User: Which surface of the target does this minibinder cover? The target is a carrier domain-containing protein from Myxococcota, possibly just one domain of it.

Target sequence: MDATSVNQALKGFITEKLLHGDGADLTDHTPLLEWEIVDSLAMVSLLTFVQKTFGVTIPDAEVSPRNFQSIEALQNLIVNVAQDRPEAADGDTNKGA

Starting binder: SRRLAAYAGRRLTKEEQIARLERYDADLEAMIREIEASPNPDPELLAEVREARAKIQQRLRKVQRAPGNPPFDSERFAILKQFGRVVLYYRYLQ

Modelled complex:
Amino acid sequence: MDATSVNQALKGFITEKLLHGDGADLTDHTPLLEWEIVDSLAMVSLLTFVQKTFGVTIPDAEVSPRNFQSIEALQNLIVNVAQDRPEAADGDTNKGA
Amino acid sequence: SRRLAAYAGRRLTKEEQIARLERYDADLEAMIREIEASPNPDPELLAEVREARAKIQQRLRKVQRAPGNPPFDSERFAILKQFGRVVLYYRYLQ
């Protein structure tokens, strides 16, 4: 699973489902929560999309403002969960572990 | 885009936040009526929906009393997360 394909899928979902096709100015840093682009039903629909598209189930503990604040944060979360990486393992498990 | 530009540089107004919370409250009220009208109302589910509604109503009072435009915070996220889970769980079981 690569970060670019995850990024493109997230941008596609948000553009089509939340912005009604009008996402030309959407960036990796657009504040999804602070600007209320992602509300409660959108957040759950996003989690369902992630499960269906990538086979990734986000643990409930990882459903957090930090992880949902932007596309970049969501992309990193999805990639990390998909690599079966422990939540406590930060930078020291990325290649040799 | 014109839709994304409408979000840029500003948070939801107090009035918009109130309207969203009122919509959530109405959805939960309708859910309570549907559960109570069913042949075998599930008391545990009904209690969960009522608890989520109470938290929505508490947040609504907090926003209504705020002197300005309340910012996004972890309390608002927790309420949105709980509301979304309750609504989708109930709809899935139906």

Reply: It covers a mixed surface, where the target's hydrophobic L33, W35, L41, M43 and V44 lie among its acidic D22, E36 and D60. The 94-residue binder meets it mainly through its opening loop and helix 3, with help from helix 1. All structures and binding outcomes here come from a prediction model and are not measurements.

User: What happens with R to D at binder position 76?

Reply: Predicted binding is reduced. In helix 3, R76 forms a salt bridge with the target's E36. The variant cannot be placed reliably, but aspartate would presumably turn that attraction into repulsion. The starting binder remains the parent, meaning the best design so far, from which each variant is made.

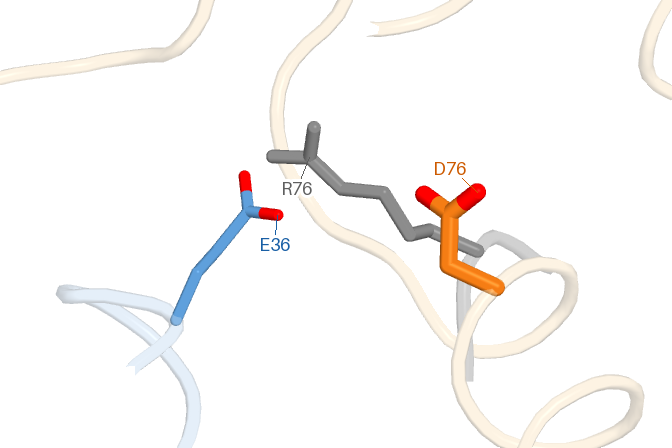
R to D at position 76 beside the target's E36, with the old side chain gray, the new one orange and the target residue blue. Dashes in these pictures mark polar contacts in a single prediction; the discussion ignores those that don't recur across predictions.

User: What about L to P at position 12 with F to H at position 83?

Reply: The pair gives a large predicted gain and becomes the parent. In the opening loop, L12 rests against the target's E36, whereas proline also reaches its W35. In helix 3, F83 only grazes the target's S40 and L41, while histidine sits against S40 and hydrogen bonds to it.

Elsewhere, the binder's R11 and F72 pick up the target's E34, and binder Y24 bonds to the backbone of target S40, although the binder's first residues let go of target D25 and L26. Proline may steady the loop and histidine may better suit a polar neighbor, but their contributions cannot be separated.

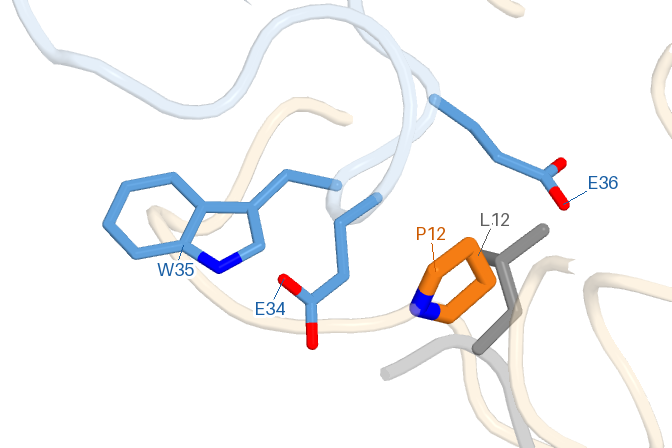
L to P at position 12, with the target's E34, W35 and E36.

User: And R to H at position 20 with L to K at position 80?

Reply: Predicted binding is sharply reduced, so the parent stays. In helix 1, R20 holds the target's E36 by a salt bridge and a hydrogen bond to its backbone. In helix 3, L80 lies against the target's D39, S40 and M43. The variant has no dependable modelled position. Histidine is shorter and mostly neutral, and lysine brings charge into a packed spot, so either could be responsible.

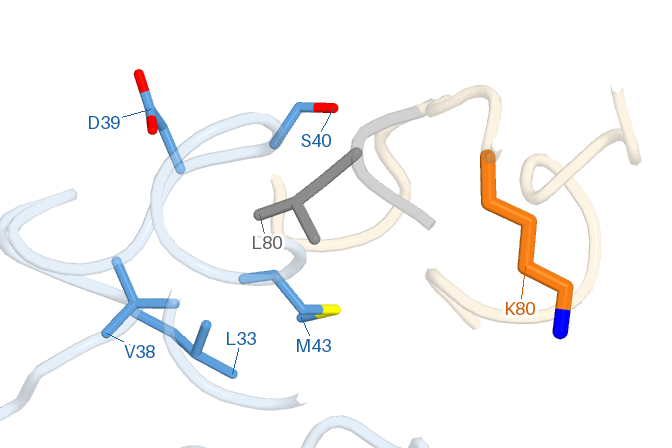
L to K at position 80, overlaid on the parent's pose, near the target's D39, S40 and M43.

User: How does L to V at position 80 fare with K to Y at position 81?

Reply: It is a large predicted loss and is set aside. The parent's K81, in helix 3, pairs with the charge of target D60 and hydrogen bonds to the target backbone at D60 and V63. How the variant sits is uncertain, but tyrosine cannot supply that charge, and valine may be too short to fill leucine's place.

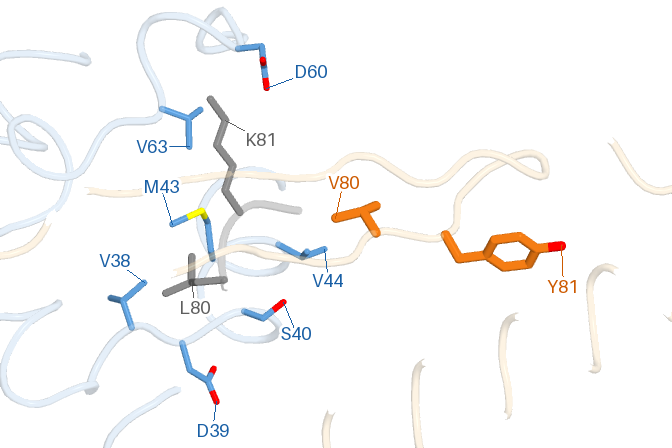
L to V at position 80 and K to Y at position 81, overlaid on the parent's pose, with the target's S40, M43, D60 and V63.

User: What does Q to R at position 17 do?

Reply: Predicted binding is essentially unchanged. Q17, in helix 1, hardly reaches the target's E36, and arginine makes a salt bridge there. Hydrogen bonds appear elsewhere, while binder L80 loses target M43. Since the binder's R20 and R76 already pair with E36, further positive charge may add little. The mutation is not kept.

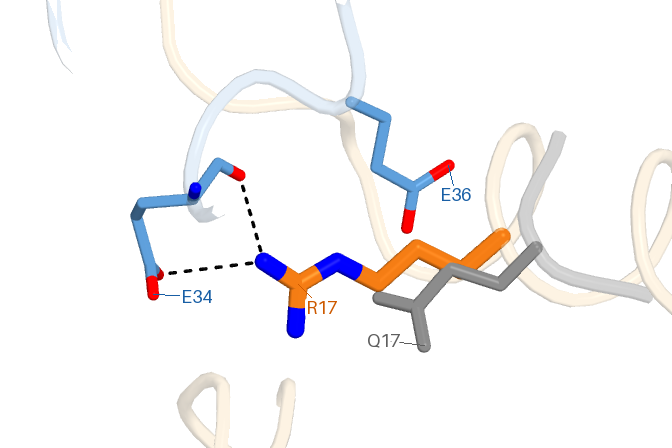
Q to R at position 17, with the target's E34 and E36.

User: What about F to Y at position 77 with R to N at position 85?

Reply: A large loss is predicted, and the parent stands. Both positions are in helix 3. F77 nestles among the target's L33, M43, V63, S64 and P65, while R85 only brushes target D60 in this parent. No trustworthy complex emerges for the variant. An added hydroxyl might fit poorly in that largely nonpolar site, though the asparagine could also contribute.

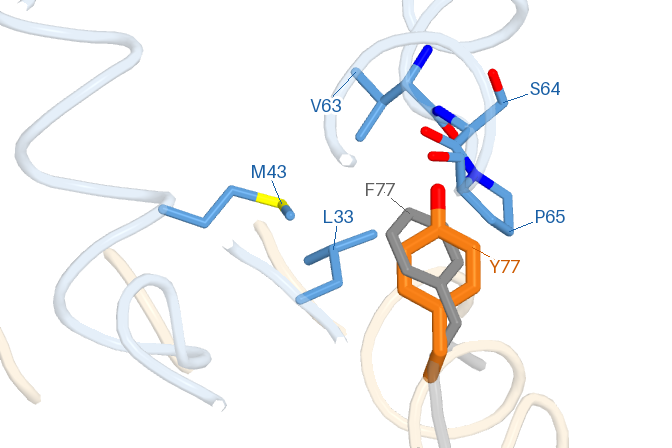
F to Y at position 77, overlaid on the parent's pose, among the target's L33, M43, V63, S64 and P65.

User: And F to Y at position 72 with R to P at position 85?

Reply: Predicted binding is greatly reduced, and neither mutation is kept. F72, in the loop before helix 3, leans on the target's L33 and E34. The variant's contacts cannot be read with confidence. Although binder R85 makes little contact, proline there could disrupt helix 3, so the tyrosine's own effect is unknown.

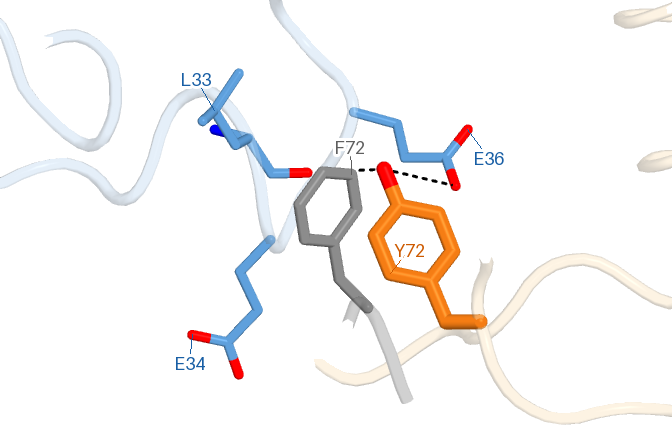
F to Y at position 72, with the target's L33, E34 and E36.

User: What comes of F to M at position 77 with Y to F at position 92?

Reply: The result is a predicted loss, leaving the parent in place. Methionine keeps the contacts with target L33, V63, S64 and P65 but misses M43. Binder position 92, late in helix 3, has no consistent target contact with either residue. That suggests methionine fills the site less well than the ring, though the pair does not isolate it.

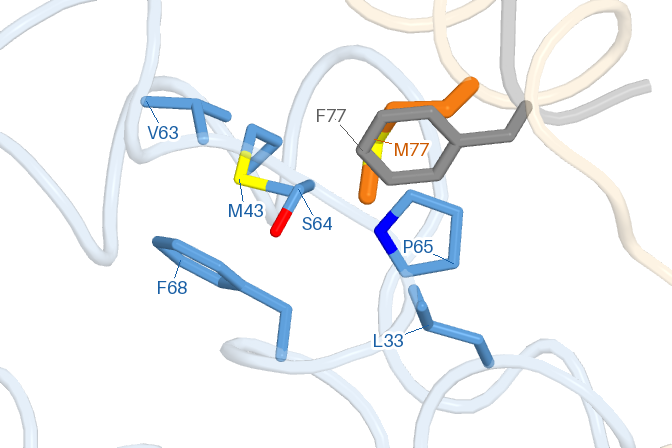
F to M at position 77, with target residues including L33, M43, V63 and P65.

User: What about F to L at position 72 alone?

Reply: This brings a large predicted loss and is discarded. Leucine touches the target's L33 and E34 just as phenylalanine does, and the binder's Y24 and R76 even add contacts with target D39 and E36, respectively. The contacts do not explain the result.

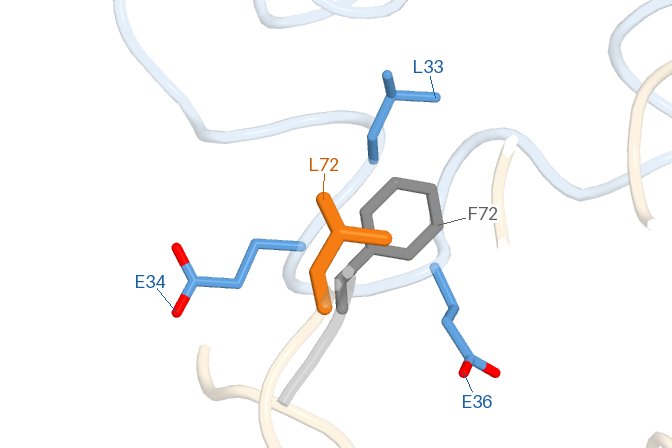
F to L at position 72, with the target's L33, E34 and E36.

User: How about F to H at position 77 with K to R at position 81?

Reply: Predicted binding is much reduced, so the parent is retained. The model finds no convincing placement. Histidine may be too polar for the site between target L33 and P65, and arginine, though still positive, may not match lysine's fit against target D60 and V63. Either or both could matter.

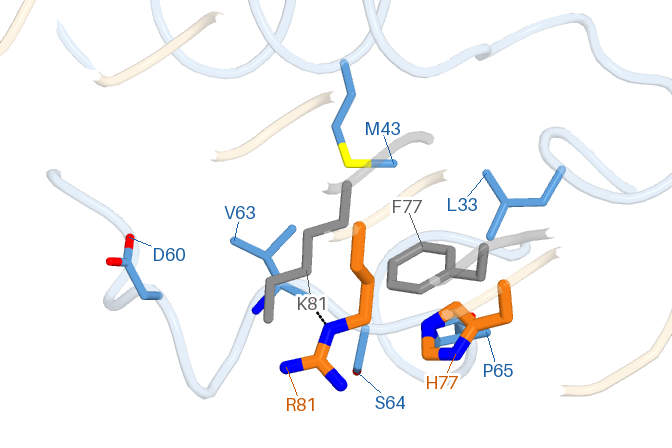
F to H at position 77 and K to R at position 81, with the target's L33, M43, D60, V63 and P65.

User: And F to M at position 72?

Reply: Predicted binding stays about level, and the parent keeps phenylalanine. Methionine preserves the contacts with target L33 and E34 and adds a backbone hydrogen bond to E34, while binder L80 slips off target M43. A ring therefore seems dispensable here. Perhaps flexible methionine adapts to this surface in a way that branched leucine cannot.

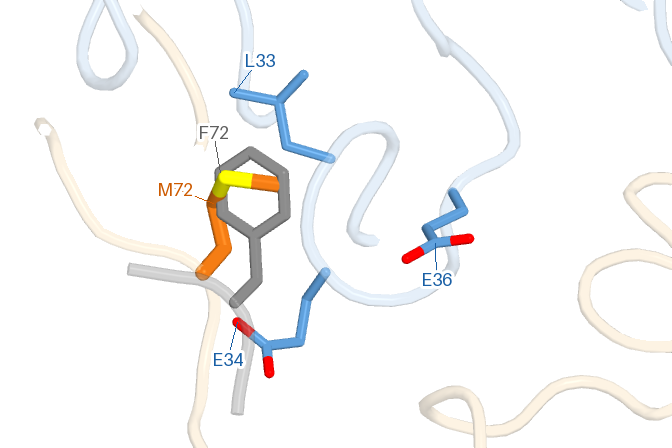
F to M at position 72, with the target's L33, E34 and E36.

User: What does R to Y at position 11 do?

Reply: It reduces predicted binding and is not carried forward. Both side chains lie against the target's E34 from the opening loop, but the binder's Y7 loses touch with target L19. That change, or the removal of positive charge beside an acidic residue, may account for the result.

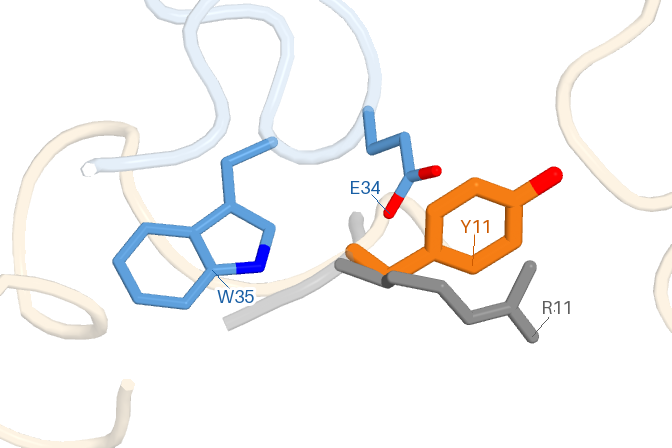
R to Y at position 11, with the target's E34 and W35.

User: What about R to Y at position 76 with H to Y at position 83?

Reply: Together they give a predicted loss, and the parent stays. Y76 touches and hydrogen bonds to target E36, but the salt bridge is gone. Y83 rests on target S40 and L41 without histidine's hydrogen bond. The binder's Y7, Y24 and L80 also give up contacts. Aromatic packing seems a poor substitute for the original polar interactions, though neither mutation can be singled out.

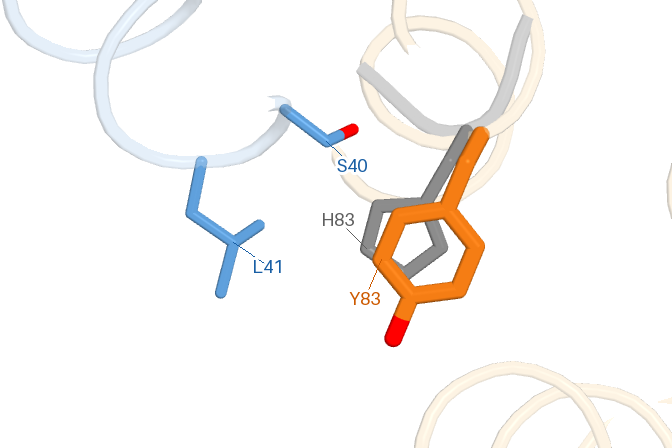
H to Y at position 83, with the target's S40 and L41.

User: And S to V at position 1 with Y to R at position 24?

Reply: The predicted loss is large, so both are dropped. S1, at the binder's tip, has no lasting target contact in this parent. Y24, in helix 1, lies against target S40 and bonds to its backbone. Replacing the ring with a flexible, charged chain is the likelier cause, but the variant's arrangement is too uncertain to confirm it.

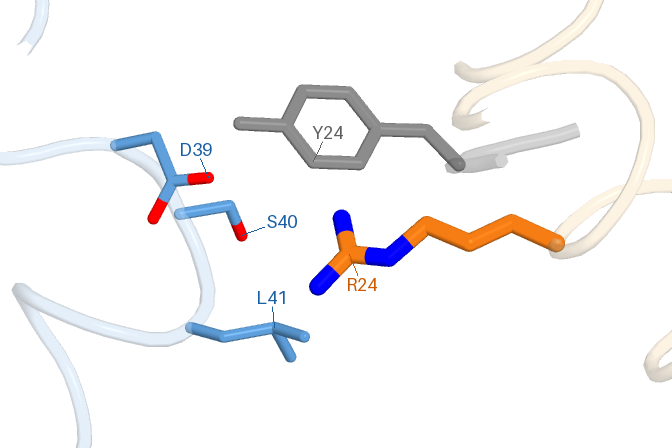
Y to R at position 24, overlaid on the parent's pose, with the target's D39, S40 and L41.

User: What happens with L to A at position 88?

Reply: Predicted binding is improved, and this variant becomes the parent. Alanine, in helix 3, still touches the target's V44 as leucine does, while binder L80 loses target D39 and M43. The contacts alone do not explain the gain. Possibly a smaller side chain lets the helix settle more comfortably over V44.

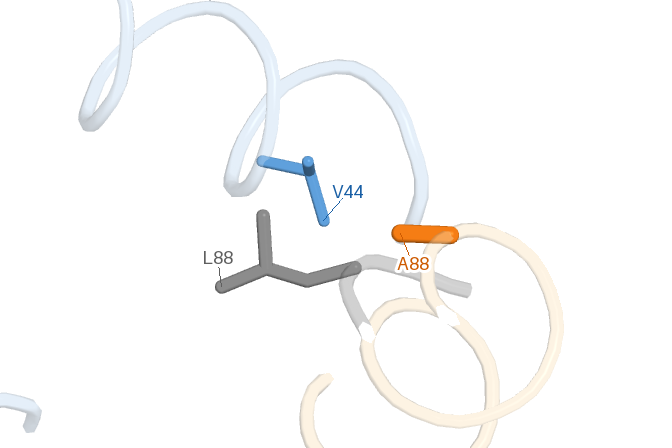
L to A at position 88, with the target's V44.

User: How does R to G at position 11 fare with R to K at position 85?

Reply: There is no appreciable change in predicted binding, and the parent is kept. Glycine gives up arginine's packing against target E34, only skimming it and W35. Lysine makes a salt bridge with target D60, where this parent's R85 merely grazes target V44. Binder R20 also gains a salt bridge with target D39. The gains and losses may cancel.

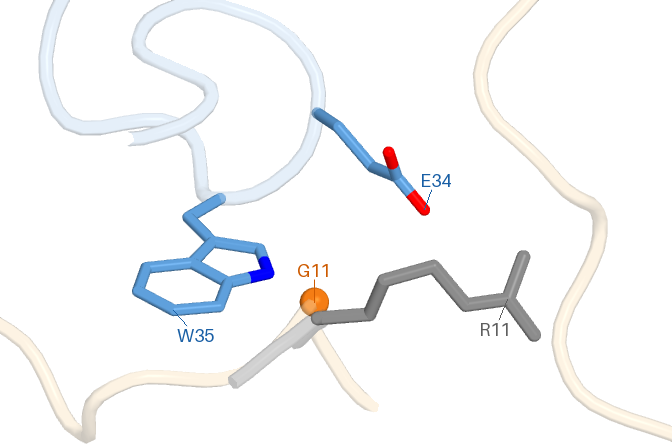
R to G at position 11, with the target's E34 and W35.

User: What about G to A at position 84 with V to I at position 87?

Reply: This is a predicted gain, and both helix 3 mutations are kept. G84 offers a backbone hydrogen bond to target S40, whereas alanine sets a methyl group against the target's S40 and M43. V87 touches target L41, and the larger isoleucine also reaches S40 and V44. Binder L80 regains target D39 and M43, although binder Y24 leaves S40. Fuller packing plausibly helps, but the credit belongs to the pair.

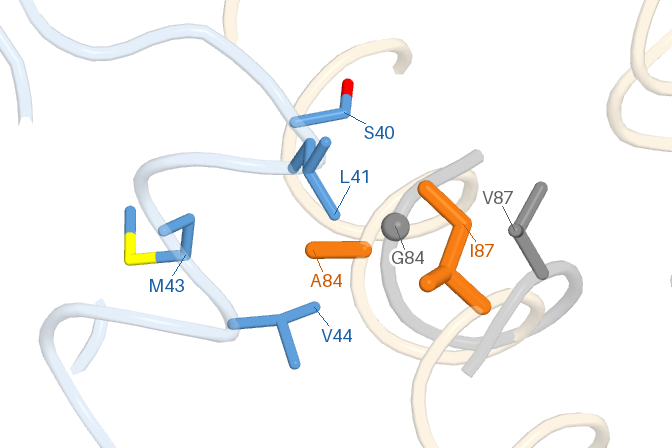
G to A at position 84 and V to I at position 87, with the target's S40, L41, M43 and V44.

User: Which design comes out best overall?

Reply: That last variant does, with a large predicted gain over the start and a confidently modelled interface. It carries L to P at position 12, F to H at position 83, G to A at position 84, V to I at position 87 and L to A at position 88.

Final binder: SRRLAAYAGRRPTKEEQIARLERYDADLEAMIREIEASPNPDPELLAEVREARAKIQQRLRKVQRAPGNPPFDSERFAILKQHARVIAYYRYLQ

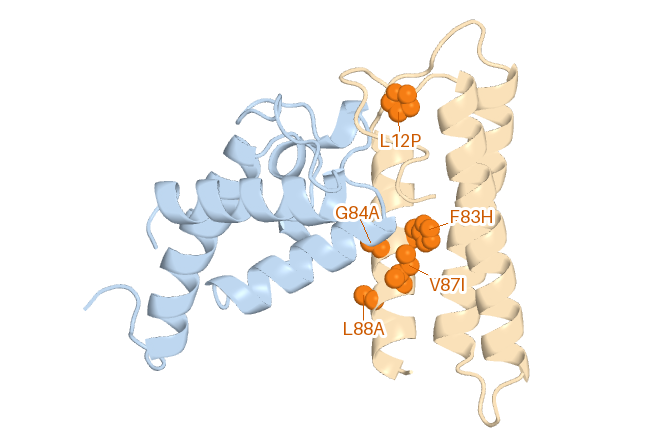
The whole final complex, with the target pale blue, the binder pale orange and the side chains that differ from the start as orange spheres.

User: So what does this target want from a binder?

Reply: The predictions favor a closely fitted helix 3, with F77 in the site lined by target L33, V63 and P65, and L80 beside target M43. Along the target's S40 to V44, they favor small alanines at binder positions 84 and 88 with isoleucine at 87. Among polar contacts, they favor the binder's R20 and R76 at target E36, its K81 at target D60 and the nearby backbone, and its H83 at target S40. In the binder's loops, they favor P12 against target W35, where binder Y7 also rests, and phenylalanine or methionine at 72. Many of these preferences rest on paired mutations.

The clearest things to avoid in the binder are aspartate at 76, leucine at 72 and tyrosine at 11. Paired variants also caution against replacing R20, Y24, F77, L80 or K81, or putting proline in helix 3. An extra salt bridge does not by itself ensure a predicted gain.